# Substitutions in a nanobody against a PqqD family protein

The target is a PqqD family protein from Algihabitans albus.

Target sequence: MKGRPRYVRNPEVVLTTVGGQFVLVLEAGARSYSLDPIASGIWRLLETPACSAEIFEALADAFPDEPPDQIAEDSAAVLGDLMAAGLVREA

Starting nanobody, numbered sequentially along the chain: EVQLVESGGGLVQPGGSLRLSCAASGRTDSVRLKGWYRQAPGKGRELVAGIKVGDGSTGYADSVKGRFTISRDNAKNTLYLQMNSLRPEDTAVYYCAFSESRIISWYPDDFNYWGQGTLVTVSS

This is the structural model for those sequences.
């Protein structure tokens, strides 16, 4: 059986914090991205490669007041945005 | 898909005023950032003013603070830029831009939807 796709951080991305908010920096500062709590959570989870199911389960645990269907929709959208921006890749 | 059309540009004397409009059509319920950018000859596009849709907060380039005001009319799906006390250095093509991304970036290349631009010329 094939394994599920795993996602990893782009190793060239630098994490910094501005005013308590995660900011991802790419291309030596030419691009920067401010992360909301779900995006920040996904970034933290990808310290170790993870598949989308692992990401969803961890976020659902971290945000218990959010409906599970909303967490699934939000996490998929954020993961797509991170990949489109080149901040996250498939392993 | 979102389509944006700017209007309201033109020739104006220093100290004058213009109001730019950006009419949006299509599905805008996923738009998270709305902004006005400008590009003067020989320069890159720069952010002039922006709105975060989620909380309504606005921001301005230092060069336009106190003179320009960004606003929106959600019923008309229209973004505005009121430009007062115009100076020759405000001469540029002004672009309306929208982003649907959940990760916040005001970098122009990260915006998905752009209008065609409207020329503002400030000249005596």
């Amino acid at each position: 059986m094939k394994g599920r796709p795993r996602y990893v951080r782009n190793p060239e991305v630098v994490l910094t914090t501005v005013g308590g908010q995660f900011v991802l920096v790419l291309e030596a500062g030419a691009r920067s991205y401010s992360l909301d709590p779900i995006a920040s959570g996904i970034w933290r989870l990808l310290e170790t490669p993870a598949c989308s199911a692992e990401i969803f389960e961890a976020l659902a645990d971290a945000f218990p007041d959010e409906p599970p269907d909303q967490i699934a929709e939000d996490s998929a959208a954020v993961l797509g945005d991170l990949m489109a921006a080149g901040l996250v890749r498939e392993a | 898909e979102v389509q944006l059309v700017e209007s309201g540009g033109g020739l104006v004397q220093p100290g004058g005023s213009l109001r730019l409009s950006c009419a949006a059509s299509g599905r805008t319920d996923s738009v998270r950032l709305k902004g006005w950018y400008r590009q003067a000859p020989g320069k890159g596009r720069e952010l002039v003013a922006g709105i975060k849709v989620g909380d309504g907060s606005t921001g301005y380039a230092d060069s336009v603070k106190g003179r320009f005001t960004i606003s929106r009319d959600n019923a008309k799906n229209t973004l505005y830029l009121q430009m007062n006390s115009l100076r020759p250095e405000d001469t540029a093509v002004y672009y309306c831009a929208f982003s649907e991304s959940r990760i916040i970036s005001w970098y122009p290349d990260d915006f998905n939807y752009w209008g065609q631009g409207t020329l503002v010329t400030v000249s005596s």

All structures and binding effects here are computed predictions that experiments would have to confirm.

## Variant 1

The nanobody's CDR3 loop changes aspartate 110 to glutamate. The aspartate rests against target Tyr33 and hydrogen-bonds to it.

Predicted binding is stronger, making this the running best. Glu110 keeps both contacts and adds a salt bridge to target Arg31, probably thanks to its longer reach. Binder Tyr107 also gains a hydrogen bond to the backbone of target Ser32.

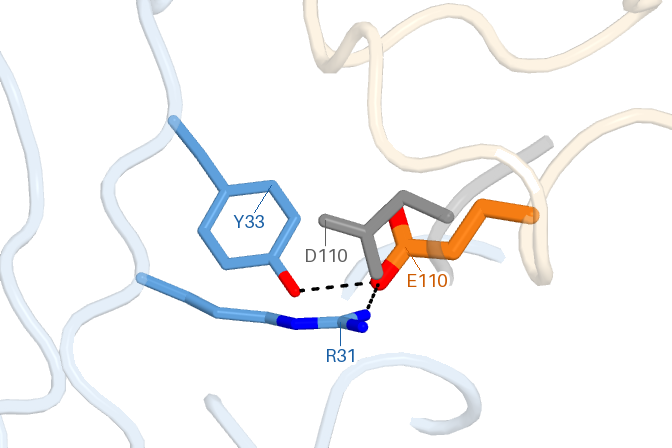
Aspartate 110 (gray) to glutamate (orange), with target Arg31 and Tyr33 in blue. Here and below, any dashes link polar atoms that lie close in one sampled model; the text counts only contacts that most of the models share.

## Variant 2

This variant changes tyrosine 107 to aspartate in CDR3. The tyrosine lies against target Arg31 and bonds to the Ser32 backbone.

The predicted effect is strongly negative, and the substitution is dropped. No reliable binding pose emerges. In this sequence, trading the ring for another acid near binder Asp109 and Glu110 may unsettle the loop.

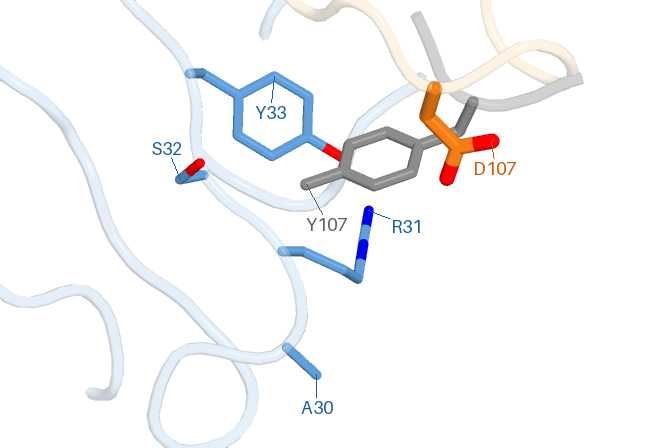
Tyrosine 107 to aspartate, beside target Arg31, Ser32 and Tyr33.

## Variant 3

Glycine 54 to lysine in CDR2 accompanies aspartate 109 to asparagine and glutamate 110 to isoleucine in CDR3. Gly54 has no lasting target contact, both acids pair with target Arg31, and Glu110 also engages target Tyr33.

Predicted binding is essentially unchanged, so the running best stays. Lys54 finds no steady partner, Asn109 hydrogen-bonds to target Tyr33 and the Ala85 backbone, and Ile110 leans on that tyrosine. These contacts may offset the lost salt bridges.

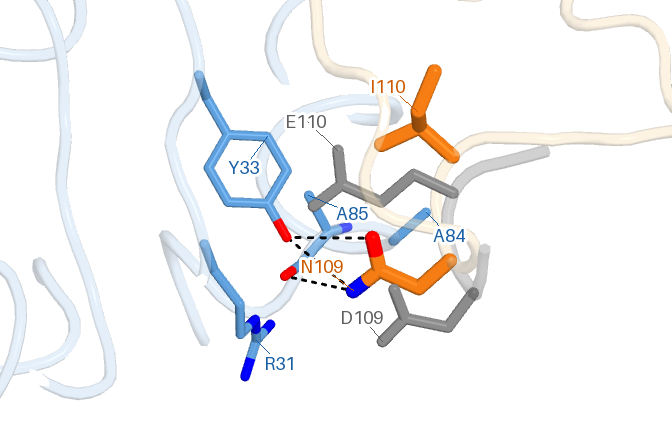
Aspartate 109 to asparagine and glutamate 110 to isoleucine near target Arg31, Tyr33 and Ala85, with the old binder overlaid on the new pose.

## Variant 4

CDR3 receives glutamate 100 to alanine, tyrosine 107 to aspartate and glutamate 110 to isoleucine. Glu100 has no steady partner, Tyr107 touches target Arg31 and Ser32, and Glu110 engages target Arg31 and Tyr33.

The modelled interface improves greatly, and all three substitutions carry forward. Asp107 hydrogen-bonds to target Tyr33, and Ile110 settles against target Asp81. The salt bridges to Arg31 disappear, but binder Ser101 gains a hydrogen bond to target Asp81, and binder Arg102 a backbone bond to target Asp36.

Asp107 was harmful alone, so context matters. Removing two glutamates may ease repulsion within the loop and against this acidic surface, though no single substitution can be credited.

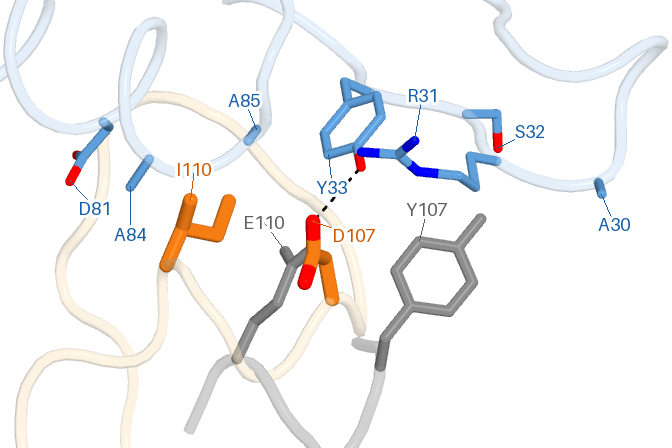
Tyrosine 107 to aspartate and glutamate 110 to isoleucine, with target Arg31, Tyr33 and Asp81.

## Variant 5

The substitutions are serine 101 to lysine, isoleucine 104 to glutamine and aspartate 107 to tyrosine. These CDR3 residues hydrogen-bond to target Asp81, Ser34 and Tyr33 respectively, Ile104 through its backbone.

The modelled interaction gets much weaker, and variant 4 stays. Lys101 touches Asp81 without a hydrogen bond, Gln104 keeps the backbone bond, and Tyr107 returns to target Arg31. Binder Arg102 loses its backbone bond to target Asp36, suggesting that the loop slips toward its earlier arrangement.

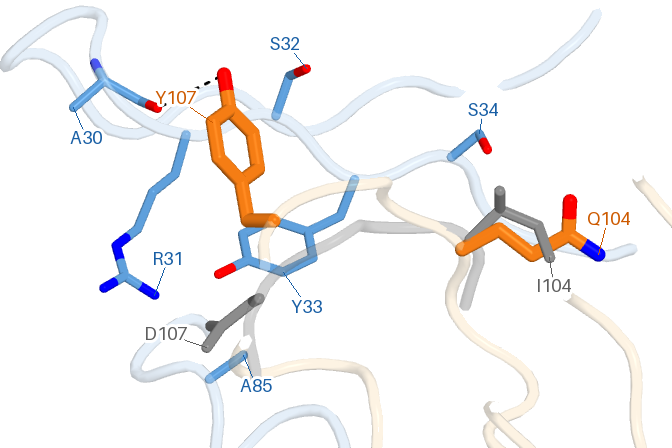
Aspartate 107 to tyrosine and isoleucine 104 to glutamine, with target Arg31, Tyr33 and Ser34.

## Variant 6

Arginine 102 to tyrosine joins serine 105 to phenylalanine and isoleucine 110 to asparagine, all in CDR3. Arg102 forms salt bridges with target Asp36 and Asp74, Ser105 bonds to the target's Ser32 backbone, and Ile110 touches target Asp81.

Predicted binding is far weaker, and the variant is discarded without a dependable pose. Lost charge pairing and added bulk at 105 are both plausible causes.

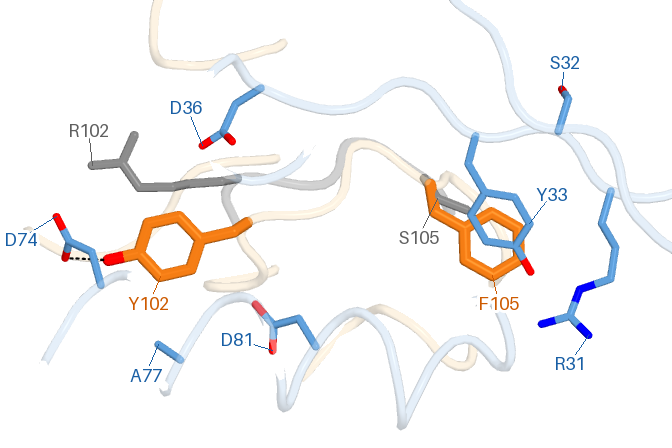
Arginine 102 to tyrosine and serine 105 to phenylalanine, with target Ser32, Tyr33, Asp36 and Asp74.

## Variant 7

The only substitution is serine 105 to threonine. The serine sits against target Tyr33 while hydrogen-bonding to the Ser32 backbone.

The predicted effect is negative, so serine stays. Threonine makes the same contacts, which therefore do not explain the loss. Its extra methyl group may fit poorly beside the target strand.

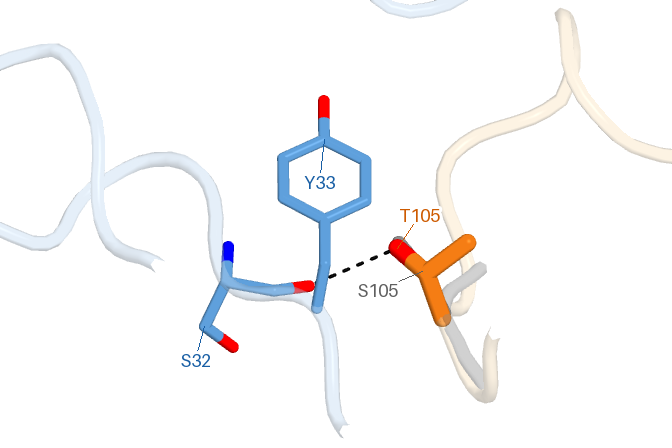
Serine 105 to threonine, beside target Ser32 and Tyr33.

## Variant 8

This variant combines serine 101 to threonine, serine 105 to phenylalanine and aspartate 109 to glycine. The serines bond to target Asp81 and Ser32, while Asp109 only grazes target Ala84.

The modelled interface deteriorates sharply, and nothing is kept. The pose is uncertain, but phenylalanine cannot replace serine's hydroxyl, and glycine may loosen the loop.

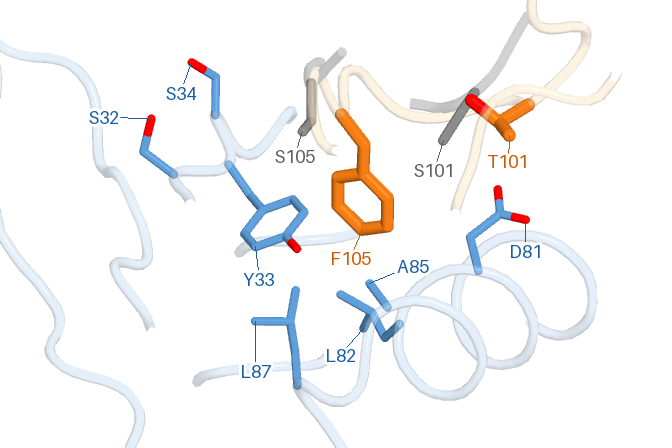
Serine 105 to phenylalanine and serine 101 to threonine, with target Ser32, Tyr33 and Asp81.

## Variant 9

Arginine 102 to phenylalanine comes with isoleucine 104 to tyrosine and isoleucine 110 to aspartate. Arg102 pairs with target Asp36 and Asp74, and the isoleucines meet target Ser34 and Asp81.

Together they are predicted to weaken binding greatly and are dropped. New contacts cannot be assigned reliably. Removing a positive charge and adding a negative one probably suits this acidic patch badly.

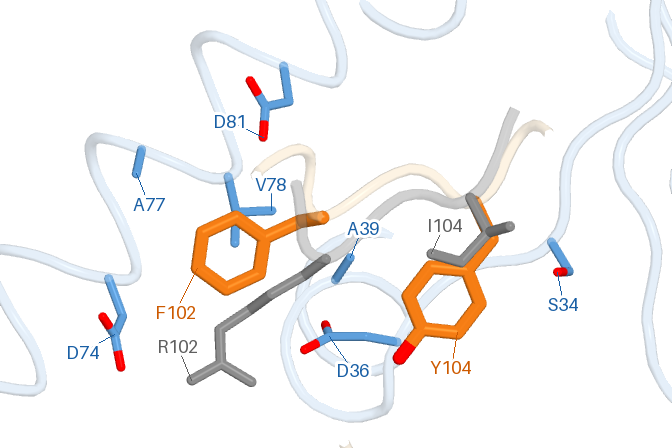
Arginine 102 to phenylalanine and isoleucine 104 to tyrosine, with target Ser34, Asp36 and Asp74.

## Variant 10

The binder changes leucine 33 to alanine in CDR1, valine 53 to threonine in CDR2 and aspartate 109 to asparagine in CDR3. The first two lack steady target contacts, and Asp109 brushes target Ala84.

The modelled interaction gets stronger, and this becomes the running best. Asn109 rests more fully against Ala84, while Ala33 and Thr53 find no steady partners. A neutral amide may sit more easily by the acidic helix, though indirect effects of the other substitutions remain possible.

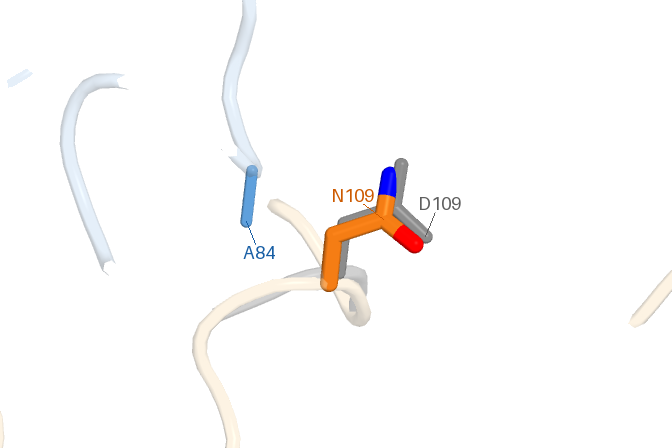
Aspartate 109 to asparagine, beside target Ala84.

## Variant 11

CDR3 receives serine 99 to leucine, isoleucine 104 to aspartate and isoleucine 110 to aspartate. Ser99 has no regular partner, while the isoleucines contact target Ser34 and Asp81.

The predicted effect is strongly negative, leaving variant 10 in place. No convincing pose forms, perhaps because the target's aspartates repel the added acids.

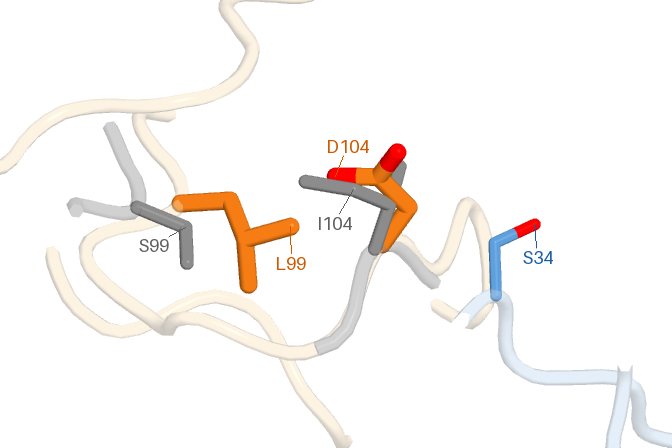
Isoleucine 104 to aspartate and serine 99 to leucine, with target Ser34.

## Variant 12

Isoleucine 103 to threonine accompanies asparagine 109 to glycine and isoleucine 110 to glutamate in CDR3. Ile103 nestles among target Tyr33, Leu35, Asp81 and Leu82, and the others touch target Ala84 and Asp81.

Predicted binding is much weaker, and the variant is set aside with its pose unresolved. Threonine may fill the largely hydrophobic site poorly, and Glu110 could be repelled by target Asp81 in this loop arrangement.

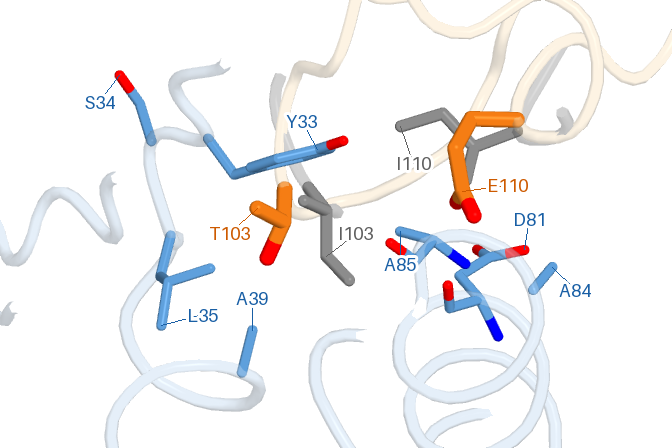
Isoleucine 103 to threonine and isoleucine 110 to glutamate, overlaid on the earlier pose near target Tyr33, Leu35 and Asp81.

## Variant 13

The single substitution is arginine 102 to proline. Besides its salt bridges, the arginine touches target Ile38 and Val78 and bonds to the Asp36 backbone.

The modelled interface deteriorates greatly, so arginine stays. Proline preserves the backbone bond and the Val78 contact but loses Ile38 and the salt bridges. This suggests that the long, charged side chain matters, although proline's rigidity may contribute.

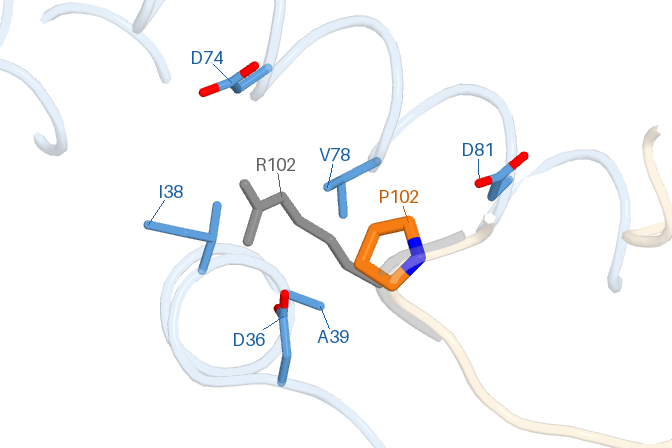
Arginine 102 to proline, with target Asp36, Ile38, Asp74 and Val78.

## Variant 14

Serine 101 to aspartate, serine 105 to lysine and aspartate 107 to threonine replace the hydrogen-bond partners of target Asp81, Ser32 and Tyr33.

The modelled interaction gets far weaker, and none is retained. With no trustworthy pose, one can only suspect repulsion between binder Asp101 and target Asp81, or crowding by the lysine.

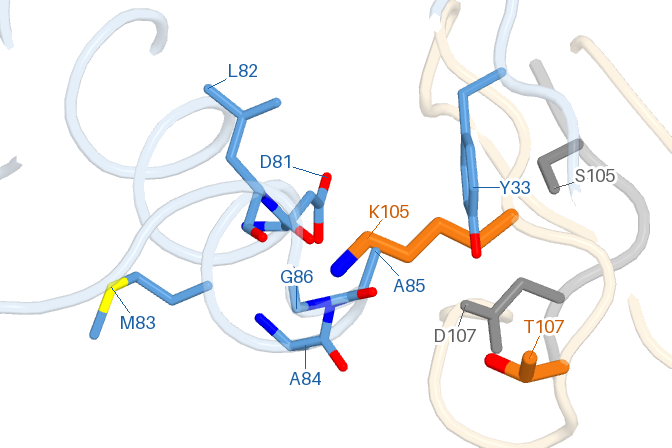
Aspartate 107 to threonine and serine 105 to lysine, overlaid on the earlier pose near target Tyr33, Asp81 and Ala85.

## Variant 15

This variant combines arginine 102 to asparagine, isoleucine 104 to phenylalanine and aspartate 107 to asparagine. Arg102 bridges target Asp36 and Asp74, and the others bond to target Ser34 and Tyr33.

The set is predicted to weaken binding severely and is dropped. Its placement is uncertain, but a short, neutral residue at 102 probably costs the same charge pairing that proline did.

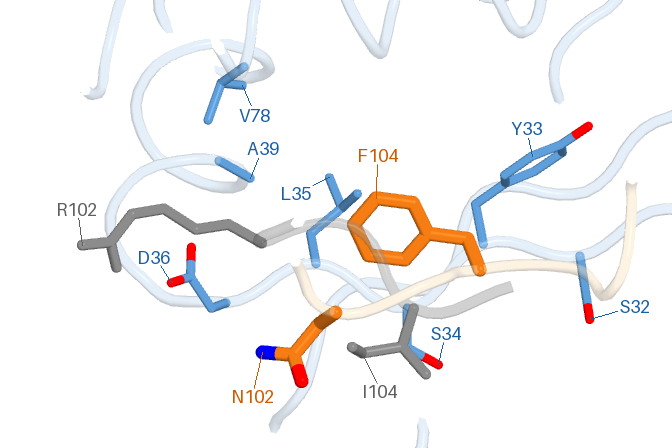
Arginine 102 to asparagine and isoleucine 104 to phenylalanine, overlaid on the earlier pose near target Ser34, Asp36 and Val78.

## Variant 16

Serine 101 to asparagine, isoleucine 104 to leucine and asparagine 109 to valine alter the residues facing target Asp81, Ser34 and Ala84.

Predicted binding is far weaker, and the running best holds. The hydrogen bonds at 101 and 104 survive, and Asp107 even gains a salt bridge to target Arg31. However, Val109 meets target Ala85, and Ile110 moves from target Asp81 to Tyr33, as in variant 5. That shift may be costly, though the contacts give no clear explanation.

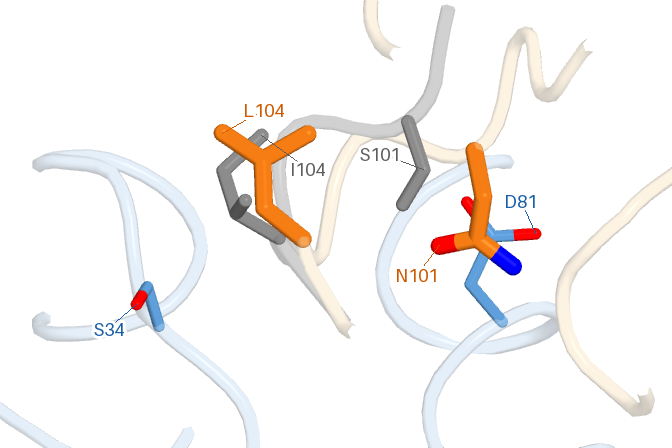
Isoleucine 104 to leucine and serine 101 to asparagine, with target Ser34 and Asp81.

## Variant 17

Serine 101 to asparagine now joins arginine 102 to valine and aspartate 107 to leucine. The original residues make polar contacts with target Asp81, Asp36, Asp74 and Tyr33.

The predicted effect is heavily negative, and the variant is discarded without a settled pose. Valine and leucine side chains form neither salt bridges nor hydrogen bonds, which likely contributes.

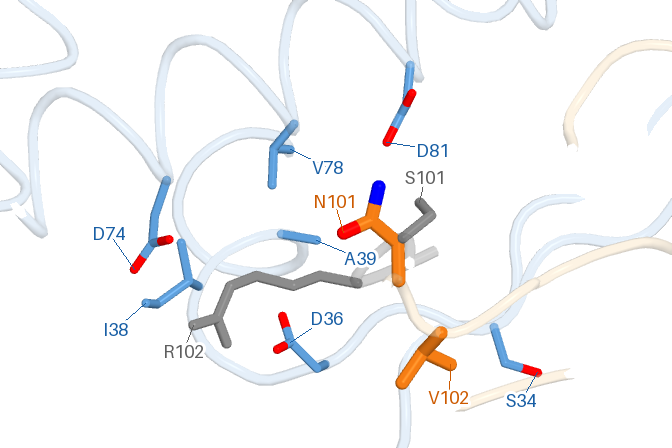
Arginine 102 to valine and serine 101 to asparagine, overlaid on the earlier pose near target Asp36, Asp74 and Asp81.

## Variant 18

The substitutions are serine 101 to glycine, serine 105 to tyrosine and aspartate 107 to tyrosine, at positions bonded to target Asp81, Ser32 and Tyr33.

The modelled interaction gets much weaker, so the running best stands. No reliable pose is found. Glycine lacks serine's hydroxyl, and two large rings may crowd the target strand.

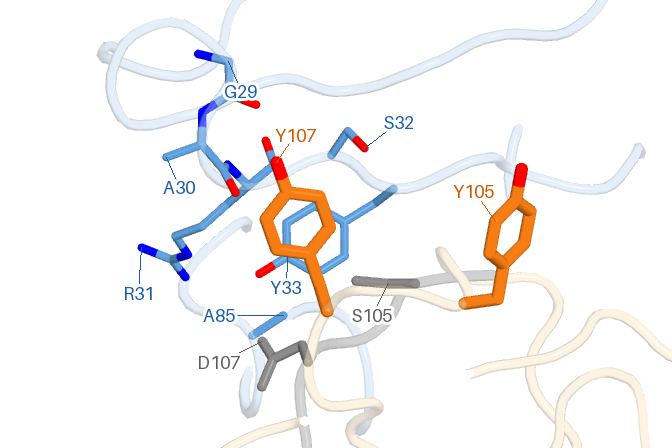
Aspartate 107 to tyrosine and serine 105 to tyrosine, overlaid on the earlier pose near target Arg31, Ser32 and Tyr33.

## The final design and what the target favors

Variant 10 is the overall best, with a confidently modelled interface and far stronger predicted binding than the start. It carries Ala33, Thr53, Ala100, Asp107, Asn109 and Ile110.

Final sequence: EVQLVESGGGLVQPGGSLRLSCAASGRTDSVRAKGWYRQAPGKGRELVAGIKTGDGSTGYADSVKGRFTISRDNAKNTLYLQMNSLRPEDTAVYYCAFSASRIISWDPNIFNYWGQGTLVTVSS

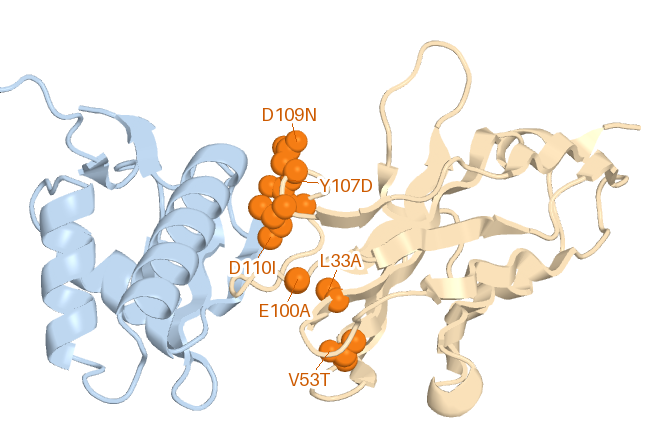
The final complex, with the target pale blue, the binder pale orange and side chains that differ from the start as orange spheres.

The predictions favor an interface carried by CDR3. Arginine at 102 reaches target Asp36 and Asp74, hydrophobic isoleucine at 103 sits among target Tyr33, Leu35 and Leu82, and the backbone of Ile104 pairs with target Ser34. Small serines at 101 and 105 supply hydrogen bonds to target Asp81 and Ser32.

They also favor neutral residues at 109 and 110, against the target helix. Aspartate at 107 bonds to target Tyr33, but is favored only alongside Ala100 and Ile110.

The clearest changes to avoid are replacing Arg102 and enlarging Ser105, each tested alone. Combined substitutions also argue against a polar residue at 103 and against adding acids at 101, 104 or 110 to the final loop.